Tuning a minibinder against a DUF362 protein

The target is a DUF362 domain-containing protein from a Candidatus Bathyarchaeota archaeon, and its sequence may represent just one domain: MDEATVAIIKGDNPVNMVIEALEMIKADGTFRADERILVKPNYIDASHPSTGVTTDARVVEGIVKFLKEKGLNNIVIGEGSGLSDTMRAFETAGIDKVASRWKVDLMDLNDDEYVIADVPSPLALKTVRIAKTALNSAIISVPKLKLHRMAGVTLSLKNMMGVVSPKGQIHRSLSKKIADLVSLVKPRLAVIDGIIGGEGHELAKKPVEMNLVIAGFQ

The starting design is a 90-residue minibinder: DEEFEKLLRLLLEIAAAEVLEAAGGPFHKNFSFLIKLREKDKDGKTIDEVTVHINFTFKPPDDDDDDDFEAELDVIVFYVRRRRRRRRRR

All structures and binding effects here come from computation rather than measurement.

The binder's first strand, from S32 to K40, pairs with the target through backbone hydrogen bonds to A4, V6, I8 and K10. Binder R38 and K40 form salt bridges with target E20, while K36 and R38 rest against target M24. The binder's first helix lies alongside, with L11 on target I8 and E3 in a salt bridge with target K10. Each round makes its swaps in the binder and is compared with the working design, the best one so far.

Round 1 tries E3→I + L37→G + E39→F, which is predicted to diminish binding. Isoleucine at binder position 3 cannot keep the salt bridge to target K10, and glycine at 37 only grazes target I8, where leucine packed. F39 lies against target K10 as the glutamate did, and the pose shifts. The missing charge pair and the missing packing could both matter, as could glycine's poor fit to strands. The starting design stays.

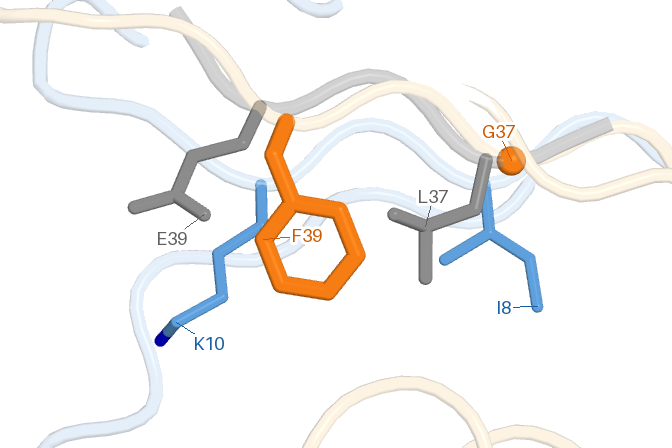
E39→F and L37→G near target I8 and K10, with old side chains in gray, new ones in orange and target residues in blue. Each close-up shows one of several predicted models, with close polar atoms joined by dashes; the text follows the consensus of the predictions, so the two can differ.

In round 2, L34→K + R38→K is predicted to leave binding about the same. Binder K34 keeps the backbone bonds to target A4 and V6 and adds a contact with target E3. K38 does what the arginine did, bonding to the backbone of target I8 and K10, packing on I9 and M24, and pairing with E20. Elsewhere, binder E3 loses its salt bridge, so gains and losses may cancel. Neither swap is kept.

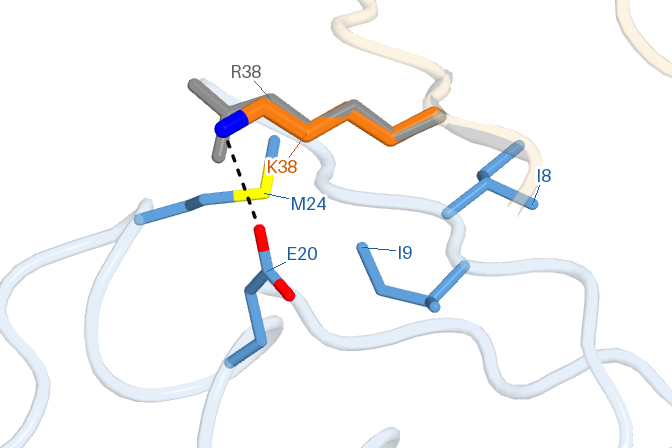
R38→K with target I8, I9, E20 and M24.

Round 3 brings E21→L + I35→L + K36→I, and the set is predicted to boost binding. On the binder's helix, E21 had no steady contact, whereas leucine reaches target L157. On the strand, L35 retains target V6 but lets go of I8, and I36 preserves the backbone bonds and the packing on target M24. Binder H53 also gains a hydrogen bond to target E3. Replacing charged side chains with hydrophobic ones beside leucine and methionine plausibly helps, though no single swap can be credited. All three enter the working design.

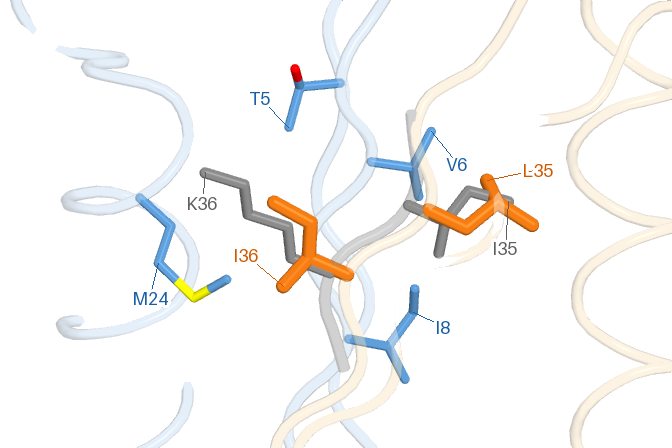
K36→I and I35→L with target T5, V6, I8 and M24.

For round 4, L10→M + I14→V + E18→A is predicted to be harmless, with no clear gain. The binder shifts: position 10 moves from target L145 to L212, V14 touches target I8 as well as I214, and A18 gives up the glutamate's hydrogen bond to target Q218. Binder L21 and F33 gain contacts, while L7 and L11 lose packing. This looks like an even trade of contacts, and the swaps are set aside.

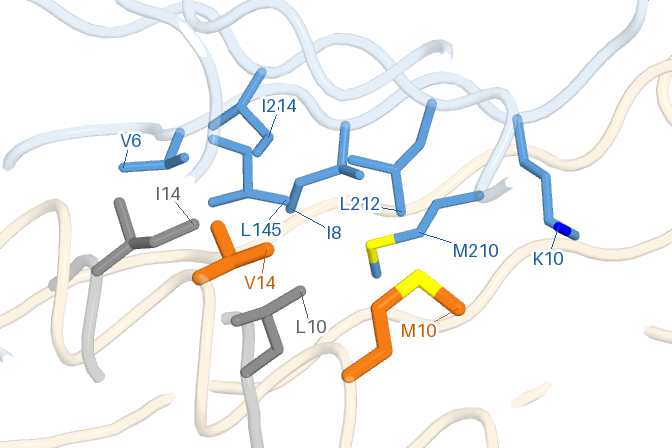
I14→V and L10→M among target V6, I8, K10, L145, M210, L212 and I214.

Round 5, E13→R + S32→N, makes little predicted difference to binding. Binder E13 only brushes target G152 and V153 in this pose, and arginine likewise skims G152. N32 repeats the serine's contact with target E3 and its backbone bond to A4. New packing by binder A17 on target G152 and by F33 on V6 brings no evident benefit. The working design is unchanged.

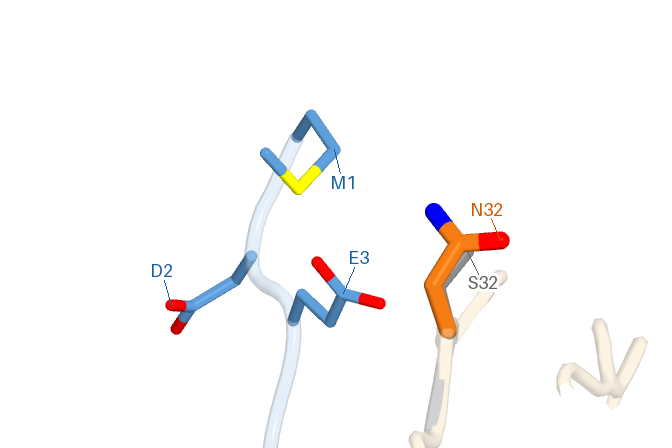
S32→N beside target M1, D2 and E3.

In round 6 the swaps are A15→L + L34→K, and they are predicted to be helpful. Binder A15 had no steady contact, and leucine just reaches target V6. K34 again holds the backbone bonds and lies against target E3, an acidic neighbor that may suit lysine better than leucine. The pose also shifts. Since L34→K was part of a neutral pair in round 2, the gain cannot be assigned to it alone. Both swaps are carried forward.

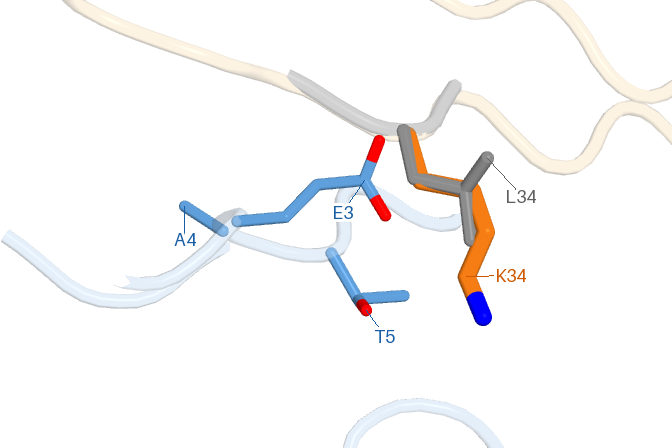
L34→K with target E3, A4 and T5.

Round 7 tests L7→A + S32→K + L37→N, which is predicted to diminish binding sharply. Alanine at 7 loses the leucine's packing on target L212, and polar N37 leaves target I8 for K10. Binder K32 keeps the serine's contacts and adds a backbone bond to target V6, but the binder now sits in a different pose. Removing hydrophobic support from both helix and strand is a likely cause. The swaps are dropped.

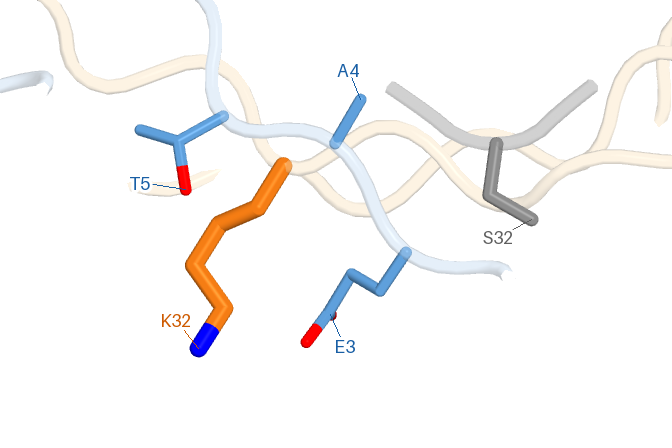
S32→K with target E3, A4 and T5, the old binder laid onto the new pose.

Round 8 makes the single swap L15→Q, and the prediction is that it is harmful. Both side chains make only glancing contact with target V6, so direct contact explains little. Elsewhere, binder L10 comes off target L147 and binder S32 off target E3. Leucine may help seat the helix against the binder's own strands in a way polar glutamine does not. L15 stays.

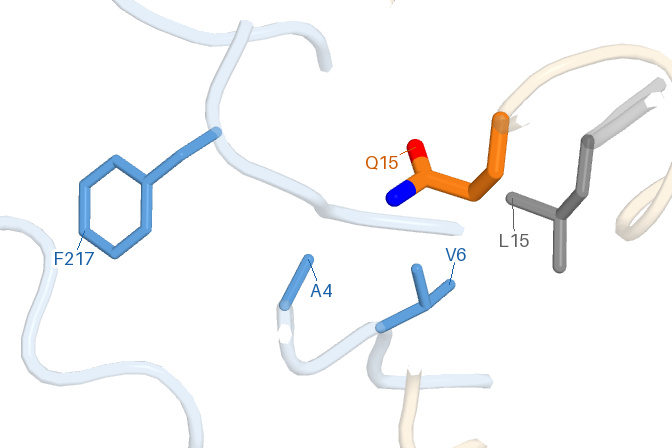
L15→Q near target A4, V6 and F217.

Round 9 takes R38→K alone, which is predicted to boost binding. Lysine keeps the same backbone bonds, the packing on target I9 and M24, and the salt bridge to E20. The pose shifts, and binder K40 loses some packing on target I9 and E20, so the contacts do not account for the gain. The swap was part of a neutral pair in round 2, which suggests that its value depends on the rest of the binder. K38 joins the working design.

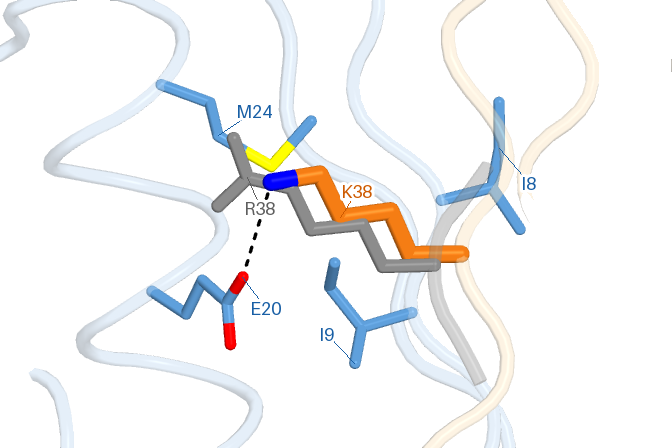
R38→K alongside target I8, I9, E20 and M24.

In round 10, S32→N + E39→I + D66→F is predicted to be very harmful. The complex no longer has a reliable pose, so new contacts cannot be read. Beforehand, binder S32 paired with target A4 and touched target E3, E39 grazed target K10, and the loop residue D66 had no steady contact. N32 was tolerated in round 5, which casts some suspicion on the two acidic-to-hydrophobic swaps, but the cause is unresolved. None is kept.

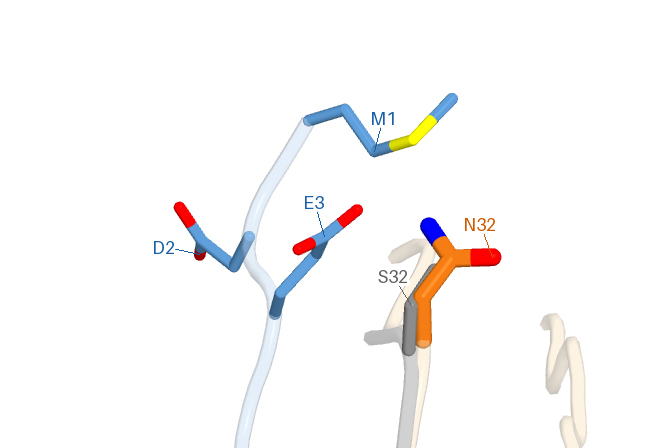
S32→N near target M1, D2 and E3.

Round 11 is E3→A, predicted to diminish binding. Alanine removes the salt bridge to target K10 and makes no steady contact of its own. The pose shifts and binder E39 settles against that lysine, without making up the loss. Together with round 1, this suggests that the charge pair is useful, and the binder keeps E3.

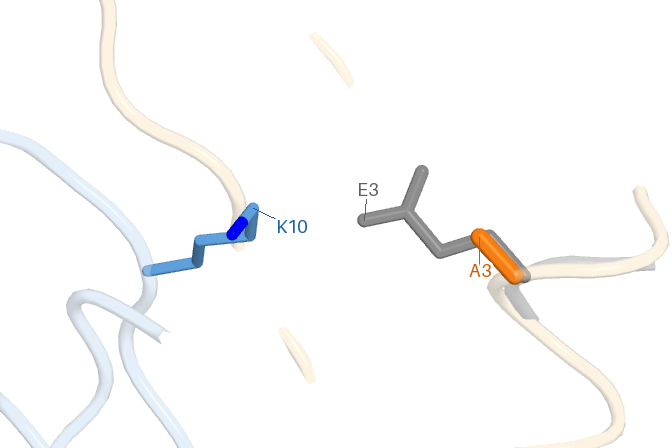
E3→A beside target K10.

With A71→K in round 12, predicted binding falls. This binder loop position has no steady target contact as either alanine or lysine, although the pose shifts. The contacts offer no explanation, and the effect may be indirect. A71 remains.

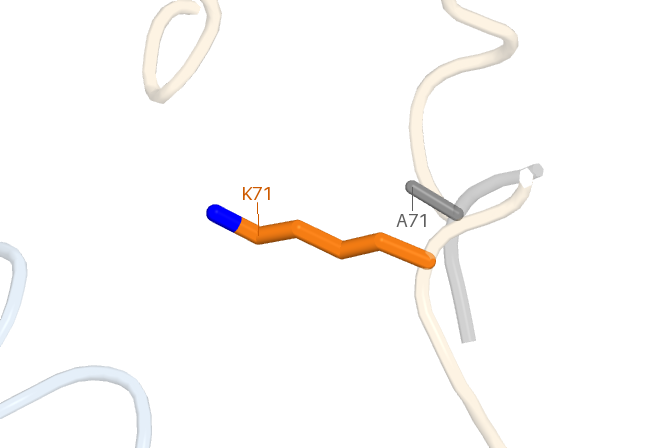
A71→K, with no target residue close enough to draw.

Round 13 pairs E13→R + D67→E and is predicted to be harmful. In the working design, binder E13 now packs on target V153. Arginine loses that contact and comes close to target R149, where the like charges would be expected to repel. Loop position 67 stays clear of the target. The shifted pose brings binder I14 onto target L145, L21 onto T154 and E39 onto K10, apparently without compensating. The pair is not adopted.

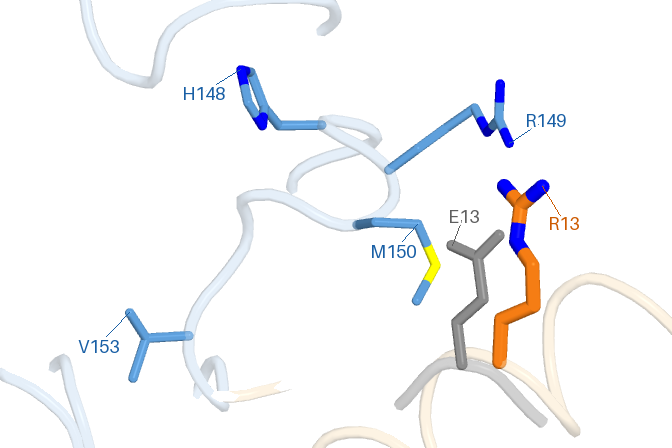
E13→R with target H148, R149, M150 and V153.

Round 14, E13→R + T57→D + D67→E, is predicted to diminish binding. Binder R13 leaves target V153 and only skims M150, while positions 57, on the second strand, and 67 make no steady contact before or after. As the pose shifts, binder K40 gains target I9 and F69 gains S175, but L10 comes off target L145. The disturbed helix packing may be responsible, and the working design stands.

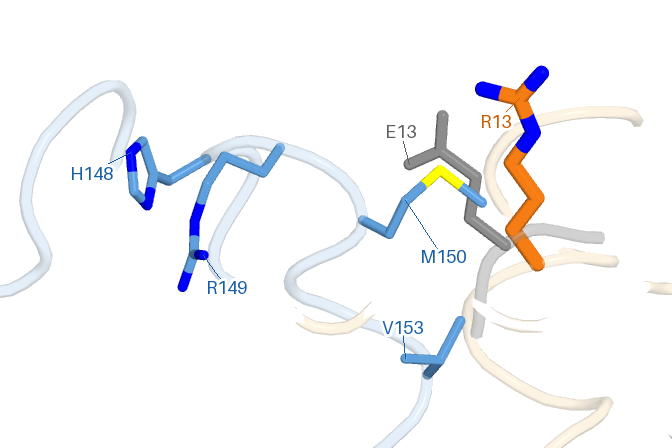
E13→R near target H148, R149, M150 and V153.

Round 15 isolates E13→R, and the swap is predicted to be strongly harmful. Arginine again loses target V153, this time just brushing A151. The pose shifts and binder L10 loses target L145, despite added packing by L15 on target V6 and K40 on I9. A long positive side chain seems to fit poorly near the target's R149 loop once position 13 is packed against V153. That would also allow for the neutral round 5, when the glutamate was hardly engaged. Why the loss is milder with the accompanying swaps of rounds 13 and 14 is unclear. E13 stays.

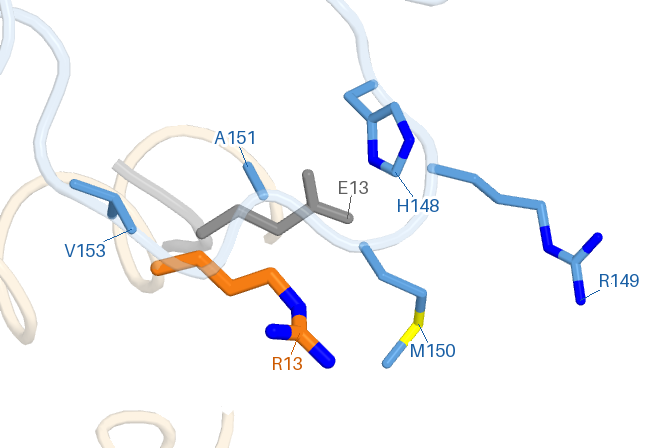
E13→R among target H148, R149, M150, A151 and V153.

The best design is the one from round 9, carrying A15→L + E21→L + L34→K + I35→L + K36→I + R38→K. It is predicted to bind far better than the start, with a confidently modelled interface. Its sequence is: DEEFEKLLRLLLEILAAEVLLAAGGPFHKNFSFKLILKEKDKDGKTIDEVTVHINFTFKPPDDDDDDDFEAELDVIVFYVRRRRRRRRRR

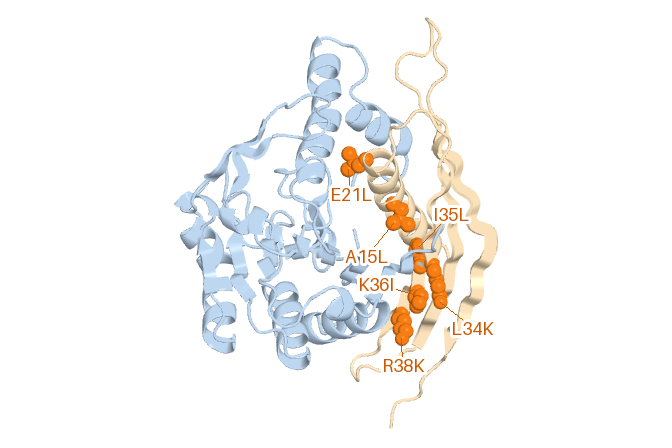
The final complex, with the target in pale blue, the binder in pale orange and side chains that differ from the start as orange spheres.

The predictions favor a binder whose strand, from 32 to 40, pairs with the backbone of target A4, V6, I8 and K10. Along it, the favored design has hydrophobic L35, I36 and L37 against target V6, M24 and I8, respectively. It places K34 beside target E3, which also hydrogen-bonds to binder H53, and K38 and K40 against target E20. On the helix, it uses leucines at 7, 10, 11 and 21 to cover target L212, L145 and L147, I8 and I214, and I178, though most were not tested singly. Single swaps support glutamate at 3 for target K10, glutamate at 13 against target V153, leucine over glutamine at 15, and lysine over arginine at 38 in this setting. The predictions argue against removing the charge at 3, putting arginine at 13 or placing lysine at 71 and, less directly, against small or polar replacements for the leucines at 7 and 37.